# Reshaping a nanobody against a MerR-type protein

The nanobody covers a mostly helical surface of a bacterial HTH merR-type domain-containing protein, where charged and polar side chains lie among methionines, leucines and aromatic rings.

The target's sequence is: MLIGELAKTTGLSKDTIRFYEKMGLIDADERQAGTRTYKEFSPLMVERLMMITQGKSLGFTLNEIKYLIQAWGNDIMPTDEKIRVIDSKLEEISEKIQQLEQIKIYLTAKRNGIIGKADIVSG

The starting nanobody is: QLQLVESGGGLVQAGGSLRLSCTASGSDLNMGWFRQGPGKEREFVAYILWDGGTAYYADSVKGRFTISRDNAKNTLYLQMNSLKSEDTAVYYCAAQYLFGPSRRVWGKGTRVTVSS

The predicted pose of the binder on its target:
Amino acid sequence: MLIGELAKTTGLSKDTIRFYEKMGLIDADERQAGTRTYKEFSPLMVERLMMITQGKSLGFTLNEIKYLIQAWGNDIMPTDEKIRVIDSKLEEISEKIQQLEQIKIYLTAKRNGIIGKADIVSG
Amino acid sequence: QLQLVESGGGLVQAGGSLRLSCTASGSDLNMGWFRQGPGKEREFVAYILWDGGTAYYADSVKGRFTISRDNAKNTLYLQMNSLKSEDTAVYYCAAQYLFGPSRRVWGKGTRVTVSS
Repeated sequence: MLIGELAKTTGLSKDTIRFYEKMGLIDADERQAGTRTYKEFSPLMVERLMMITQGKSLGFTLNEIKYLIQAWGNDIMPTDEKIRVIDSKLEEISEKIQQLEQIKIYLTAKRNGIIGKADIVSG
Repeated sequence: QLQLVESGGGLVQAGGSLRLSCTASGSDLNMGWFRQGPGKEREFVAYILWDGGTAYYADSVKGRFTISRDNAKNTLYLQMNSLKSEDTAVYYCAAQYLFGPSRRVWGKGTRVTVSS
């Protein structure tokens, strides 16, 4: 597949696909057409790009996704390291939940203060 | 071992429809369909993420084919409508994990022949 077809199929921009190739997340073969060379991607790269998209949706960075593919995916990551990777991500999520809870507490108190002032003035 | 078993292939008239199935022996899989026509390289057809929320299609099948999954049955489907002679191929189910082996698992294939 040429980069244009790959972009159209996956919904990713050509620049994003080029960036992922530069990072080593996907691979292309160089092909010859007359005096020109061009890059051709295996149809299997559609699946790789969708795995990357899924990893990002789960909150992993591109570098983390690369590490997961290289270490976990090739069965060279020890069990304790697999646990550490998941625990680290769970901790990041817990911190974000705490931040959102603080915002919710603040906005709830602000709203209740408006209602409380109205009630005091009434009564 | 993860195993994939395709079914539903056959002979169909151009303009007709077929539904392919692929049953997986595991769960939480990203799954898709590839095909290989006579004298051609294997090409991408459609792909669906493990949660069933997002589907992707090759341009050549967009609007004619629909991929879906039933996670209770660990089964992937491909509804093929408005079939053309160019759709004649062996259709392969494929599955892959994000958290697990990077190696893609393939089914044995099911043959679809579209006659004029």

Every structure here, and every gain, loss or tie in binding, is computed rather than measured. Numbering runs sequentially along each chain, without an antibody scheme.

At the start, the binder's framework lies across target Lys8 to Thr10 and the helical stretch from Pro43 to Met50, while its third hypervariable loop, CDR3, reaches toward target Leu68, Trp72 and Gly73. Each step makes one or more replacements in the reference, the best design so far, and is compared with it.

## Ser102Pro

Does binding survive Ser102Pro intact? No, it is predicted to weaken. In the binder's CDR3, Ser102 hydrogen-bonds to the backbone of target Gly73 through both its backbone and its side chain. Proline has neither an amide hydrogen nor a hydroxyl, which may explain why the variant cannot be placed reliably.

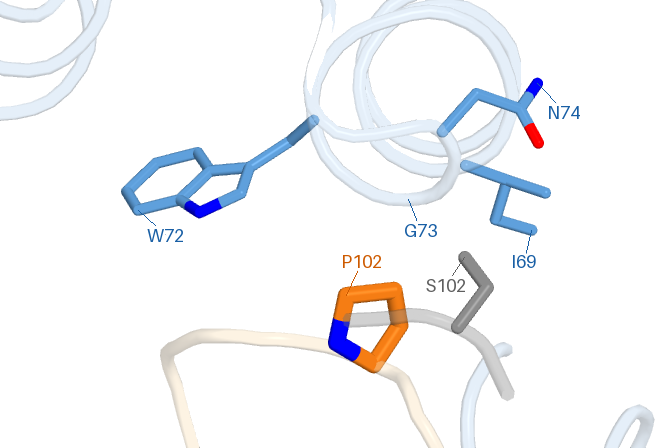
Ser102Pro beside target Ile69, Trp72, Gly73 and Asn74, with the old side chain gray, the new one orange and target residues blue. These views use one predicted model apiece and draw its polar contacts as dashes; a bond that most other predictions lack is treated as absent in the text.

## Gln96Tyr

How does Gln96Tyr change binding to the target? It erodes predicted binding. Binder Gln96 rests against target Met51, and a rigid ring may fit poorly there, though the variant yields no dependable structure to check. The start remains the reference.

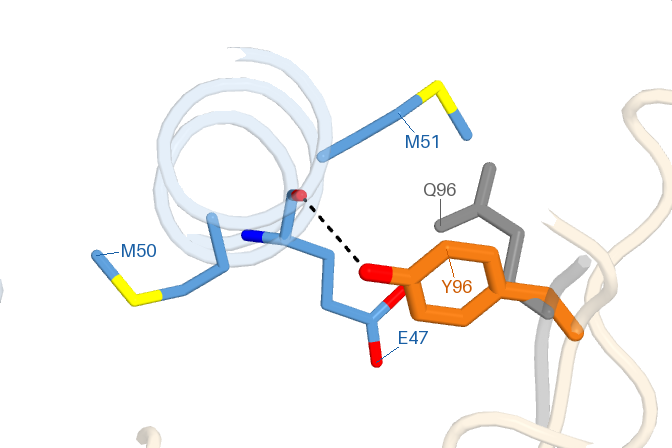
Gln96Tyr near target Glu47, Met50 and Met51.

## Leu49Gln + Tyr56Ile + Tyr97His

Is binding lower or higher after Leu49Gln + Tyr56Ile + Tyr97His? Higher, by prediction, and this becomes the reference. Binder Leu49 only grazes target Met50, whereas Gln49 lies against target Gln54, which binder Trp50 releases. Ile56 keeps the tyrosine's contact with target Met50 but loses Thr10, and position 97 stays marginal. No single replacement can take the credit.

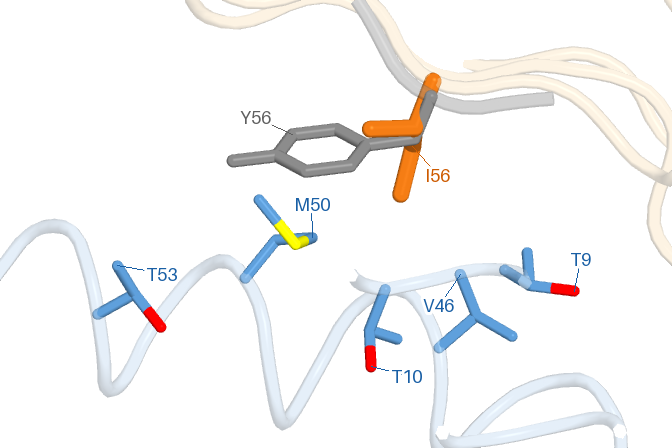
Tyr56Ile among target Thr9, Thr10, Val46, Met50 and Thr53.

## His97Arg + Ser102Asn

Does binding hold up under His97Arg + Ser102Asn? Yes, and it is predicted to improve, so both are kept. Binder Asn102 retains the backbone bond to target Gly73 but loses serine's side-chain bond, while Arg97, like histidine, only brushes target Met51. Binder Trp50 takes over from Gln49 against target Gln54. These contacts do not readily explain the gain.

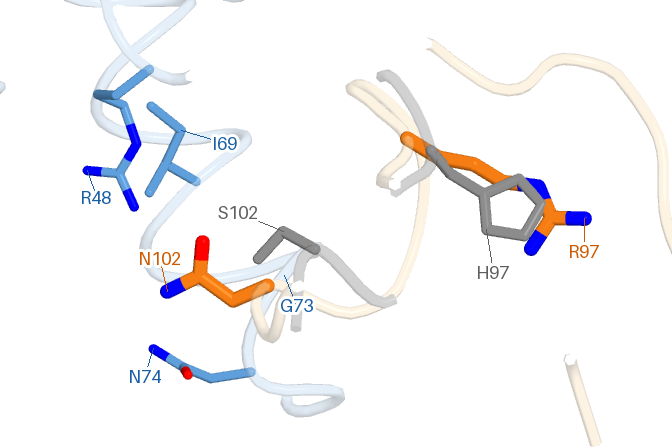
His97Arg + Ser102Asn with target Arg48, Ile69, Gly73 and Asn74.

## Gln49Phe + Asn102Glu

What does Gln49Phe + Asn102Glu do to binding? It leaves predicted binding about as it is, and the reference stands. Binder Phe49 presses on target Met50 and Gln54, which glutamine hardly reaches. Glu102 keeps the bond to target Gly73 and adds a salt bridge to Arg48. Binder Trp50 loses its contact with target Gln54, however, perhaps offsetting these additions.

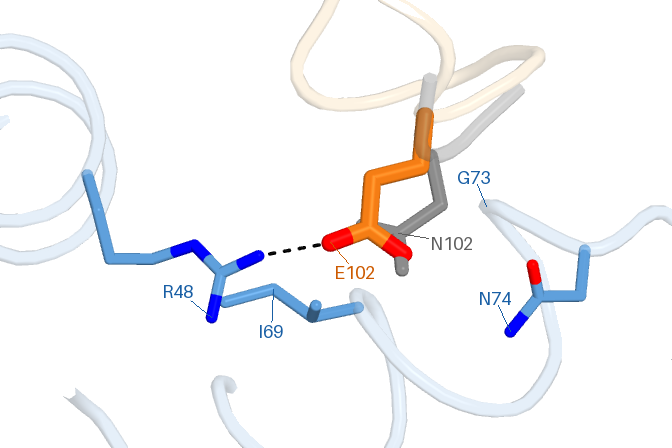
Asn102Glu near target Arg48, Ile69, Gly73 and Asn74.

## Ala94Glu + Phe99Met

Is binding weaker or stronger after Ala94Glu + Phe99Met? Far weaker in the prediction, with no trustworthy arrangement of the complex. Binder Phe99 nestles among target Leu58, Phe60, Leu68, Trp72 and Ile86, a hydrophobic pocket that methionine may fill less well. Binder Ala94 sits near target Glu47, which could repel a glutamate. Either replacement might be responsible.

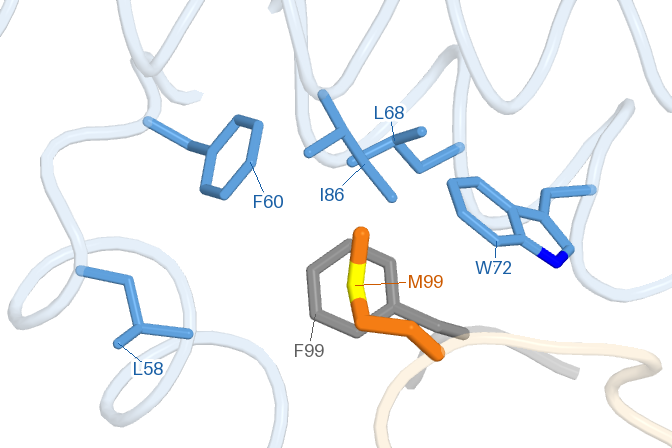
Phe99Met among target Leu58, Phe60, Leu68, Trp72 and Ile86.

## Phe99Ser + Pro101Tyr

Does binding come through Phe99Ser + Pro101Tyr intact? No, predicted binding falls sharply, and the nanobody docks differently. Its Ser99 lies by target Ile26, Asp27 and Arg48, away from the pocket. Tyr101 leans on target Leu44 and Met45, whereas proline just skims Gly73. Losing the hydrophobic ring plausibly unmoors the loop, though the tyrosine may contribute.

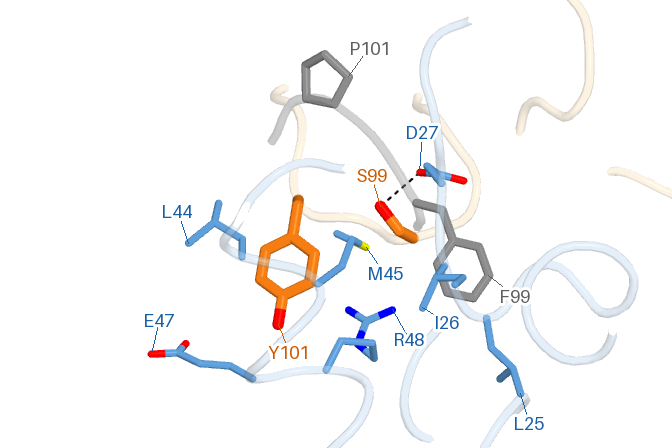
Phe99Ser + Pro101Tyr near target Ile26, Asp27, Leu44, Met45 and Arg48, with the old binder laid onto the new pose.

## Asn30Gln

How does Asn30Gln affect binding? It severely erodes predicted binding, leaving the binder's placement uncertain. Asn30, in the binder's first hypervariable loop, hydrogen-bonds to target Gln54. Glutamine offers the same amide on a longer chain, so reach probably matters here as well as chemistry.

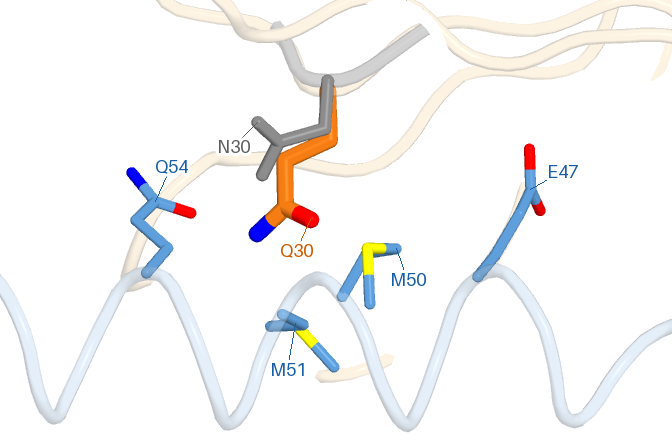
Asn30Gln laid onto the earlier design's pose, beside target Glu47, Met50, Met51 and Gln54.

## Ala94Ser

Is binding lower or higher after Ala94Ser? It is computed to be higher, and Ser94 joins the reference. At the base of the binder's CDR3, alanine scarcely meets target Glu47, but serine hydrogen-bonds to it. A small donor seems well matched to this carboxylate. Binder Ile56 also gains contact with target Thr10.

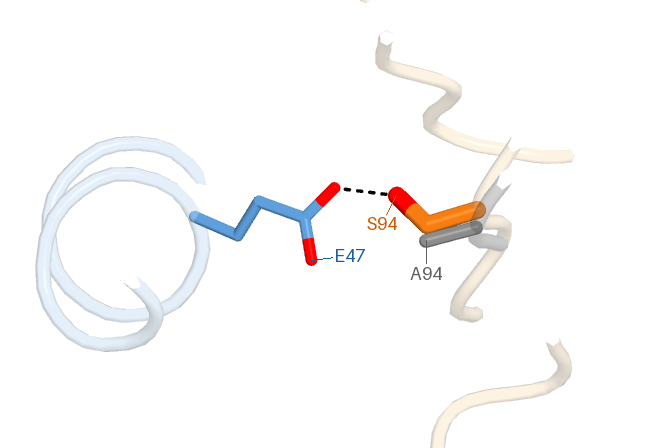
Ala94Ser beside target Glu47.

## Gln49Leu

Does binding survive Gln49Leu? Yes, and the prediction improves, so the starting leucine returns to the reference. It settles against target Met50 and Gln54, which glutamine only grazes, while binder Thr54 gains contact with target Met50 and binder Gln96 with target Glu47. A medium-sized nonpolar side chain appears to suit the site, suggesting that the earlier gain alongside Leu49Gln came from the accompanying replacements.

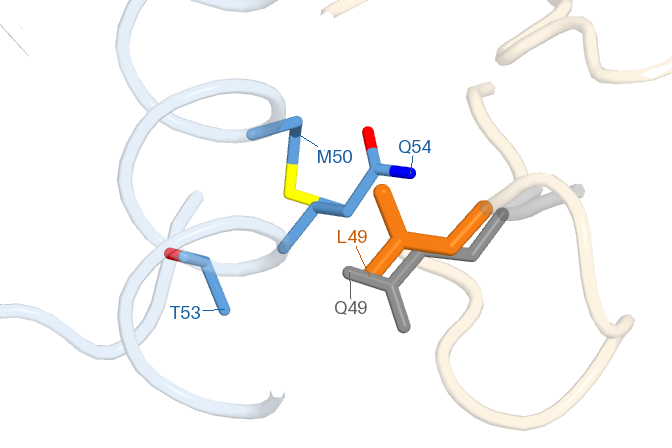
Gln49Leu near target Met50, Thr53 and Gln54.

## Tyr47Lys

What does Tyr47Lys do to binding? It greatly reduces predicted binding, and no reliable complex emerges. Tyr47, in the binder's framework, lies across target Glu47 and Met50. Lysine could in principle pair with the glutamate, but its charge apparently cannot make up for the ring's broad surface.

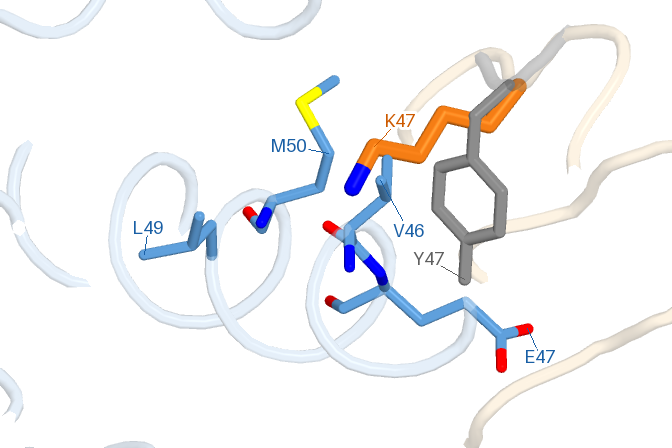
Tyr47Lys laid onto the earlier design's pose, beside target Val46, Glu47, Leu49 and Met50.

## Ile56Tyr + Gly100Ser + Asn102Ser

Does binding fall or rise with Ile56Tyr + Gly100Ser + Asn102Ser? It is predicted to fall steeply. Binder Tyr56 keeps target Thr10 and Met50 but lacks isoleucine's contact with Thr9. Ser102 trades hydrogen bonds to the backbone of target Ile69 and Gly73 for one to Asn74, while position 100 stays peripheral. Binder Phe99 gains contacts, but Leu49 and Thr54 leave target Met50, and binder Leu98 leaves target Met51, suggesting a looser fit on that helix.

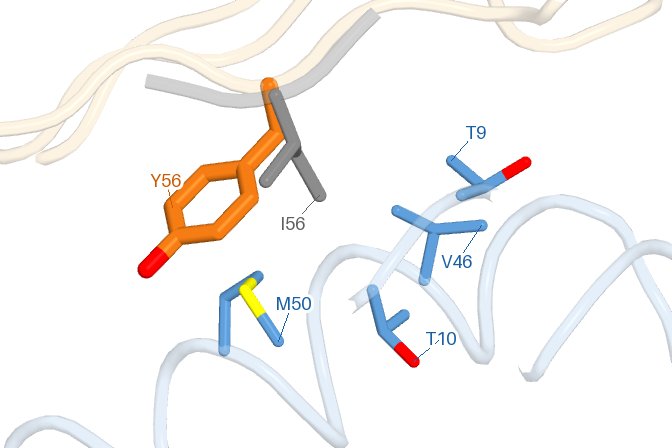
Ile56Tyr among target Thr9, Thr10, Val46 and Met50.

## Gln96Arg

Does binding survive Gln96Arg intact? Yes, it is predicted to be essentially unchanged, and the reference keeps glutamine. Binder Arg96 still touches target Glu47 and Met51 and adds a salt bridge to Glu47. That benefit may be cancelled by the nearby positive charge of target Arg48, or by binder Leu98 losing target Met51.

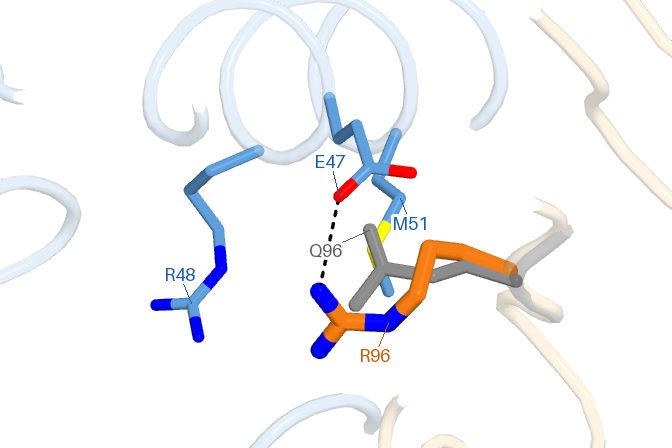
Gln96Arg beside target Glu47, Arg48 and Met51.

## Asn30Asp + Phe99Val + Pro101Tyr

How does Asn30Asp + Phe99Val + Pro101Tyr alter binding? It cuts predicted binding drastically. The binder's hydrogen-bond partner for target Gln54 becomes charged, its pocket-filling ring shrinks to valine, and a proline at the fringe of target Trp72 and Gly73 becomes bulky. Each could hurt, and with no credible structure their effects cannot be separated.

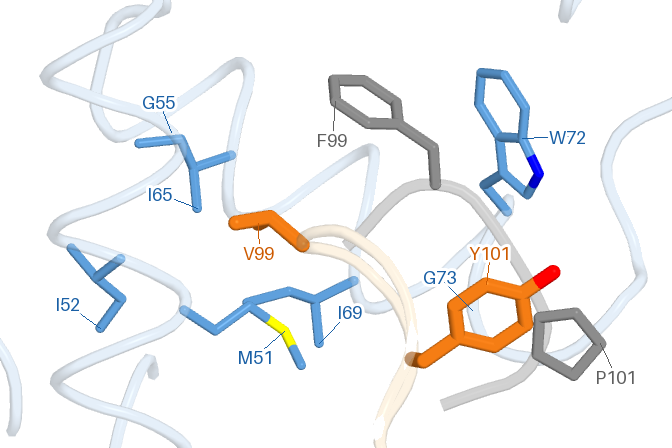
Phe99Val + Pro101Tyr laid onto the earlier design's pose, near target Met51, Ile65, Ile69, Trp72 and Gly73.

## Ile56Tyr + Pro101Phe

Is binding lower or higher after Ile56Tyr + Pro101Phe? Much lower, as modelled. Binder Tyr56 keeps target Met50 but gives up Thr9 and Thr10. Proline makes little contact, whereas Phe101 reaches target Leu44, Met45, Arg48 and Met51. Yet binder Leu49 and Thr54 lose target Met50, and binder Trp50 loses target Gln54, so the new CDR3 contacts may come at the expense of others.

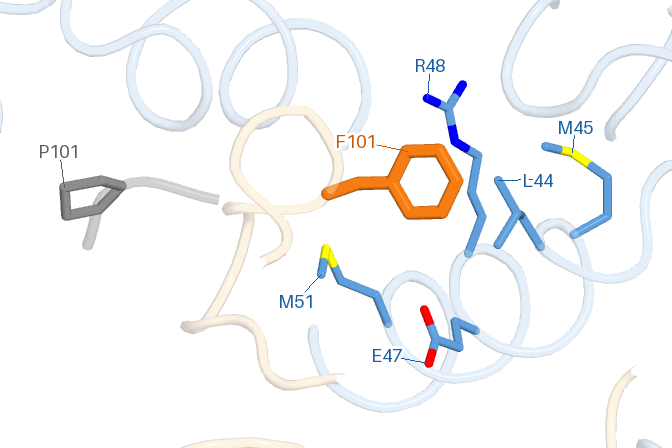
Pro101Phe near target Leu44, Met45, Arg48 and Met51, with the old binder laid onto the new pose.

## Gly100Ser + Asn102Ser

Does binding withstand Gly100Ser + Asn102Ser? No, it is expected to weaken. Binder Ser102 again bonds to target Asn74 instead of Ile69 and Gly73, and Ser100 makes little contact. The loop appears to shift: Pro101 gains contacts, while Leu98 loses target Met51 and Leu68, and Phe99 loses target Leu58. The predicted loss is larger when Ile56Tyr accompanies this pair, which suggests that the tyrosine carries its own cost.

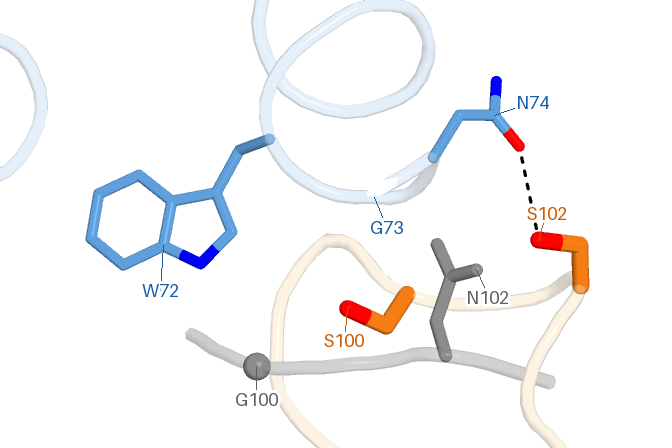
Gly100Ser + Asn102Ser near target Trp72, Gly73 and Asn74, with the old binder laid onto the new pose.

## Leu98Gln

How does Leu98Gln change binding? It strongly erodes predicted binding. Binder Leu98 lies against target Met51, Gln54 and Leu68. Glutamine keeps Gln54 and hydrogen-bonds to the Met51 backbone, but gives up the nonpolar packing. Binder Asn30 also loses its bond to target Gln54, and binder Thr54 and Gln96 shed contacts. The new polar bond seems a poor exchange.

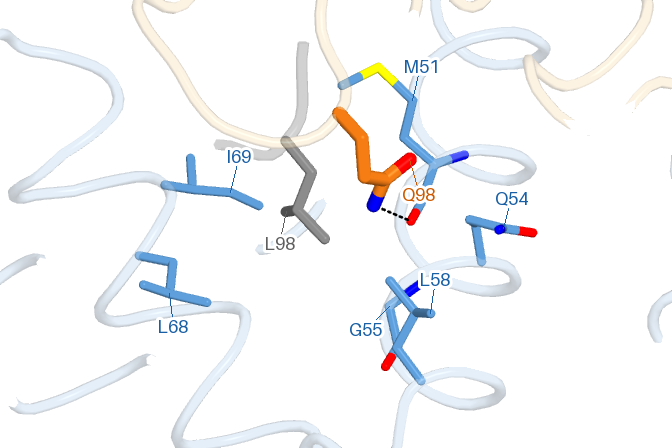
Leu98Gln among target Met51, Gln54, Leu58 and Leu68.

## What this target asks of a binder

The best design is the reference established by Gln49Leu, and it is predicted to bind far better than the start, with a confidently modelled interface. It differs from the start by Tyr56Ile + Ala94Ser + Tyr97Arg + Ser102Asn.

Its sequence is: QLQLVESGGGLVQAGGSLRLSCTASGSDLNMGWFRQGPGKEREFVAYILWDGGTAIYADSVKGRFTISRDNAKNTLYLQMNSLKSEDTAVYYCSAQRLFGPNRRVWGKGTRVTVSS

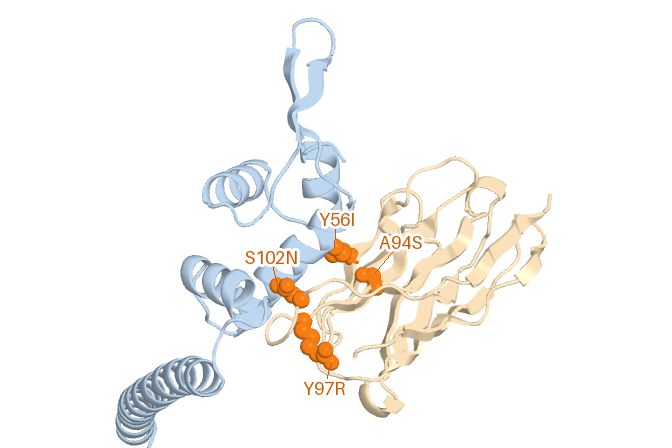
The final complex, with the target pale blue, the binder pale orange and the side chains that differ from the start as orange spheres.

The predictions favor a hydrophobic core to the interface. Binder Phe99 fills the pocket around target Phe60 and Trp72, and every variant lacking it fares far worse, although it is never replaced alone. Binder Leu98 covers target Met51 and Leu68. Around target Met50, the preferred binder residues are an aromatic ring at 47, leucine at 49 and isoleucine at 56. Binder Phe34, Phe44 and Trp106 add packing, and Asp59 and Arg104 form salt bridges to target Lys8 and Glu47, but these positions are untested.

The favored polar residues are short and well placed: binder Asn30 for target Gln54, Ser94 for target Glu47, and Asn102 for the target backbone at Ile69 and Gly73. Binder position 96 accepts a flexible glutamine or arginine.

The predictions argue against proline at 102, tyrosine at 96, lysine at 47 and glutamine at 30 or 98. Variants with serine at 100 or an aromatic ring at 101 also lose ground, always alongside other replacements. Those with an extra salt bridge only tie with the reference, so the computed preference is to preserve the nonpolar fit and add hydrogen bonds where they leave it undisturbed.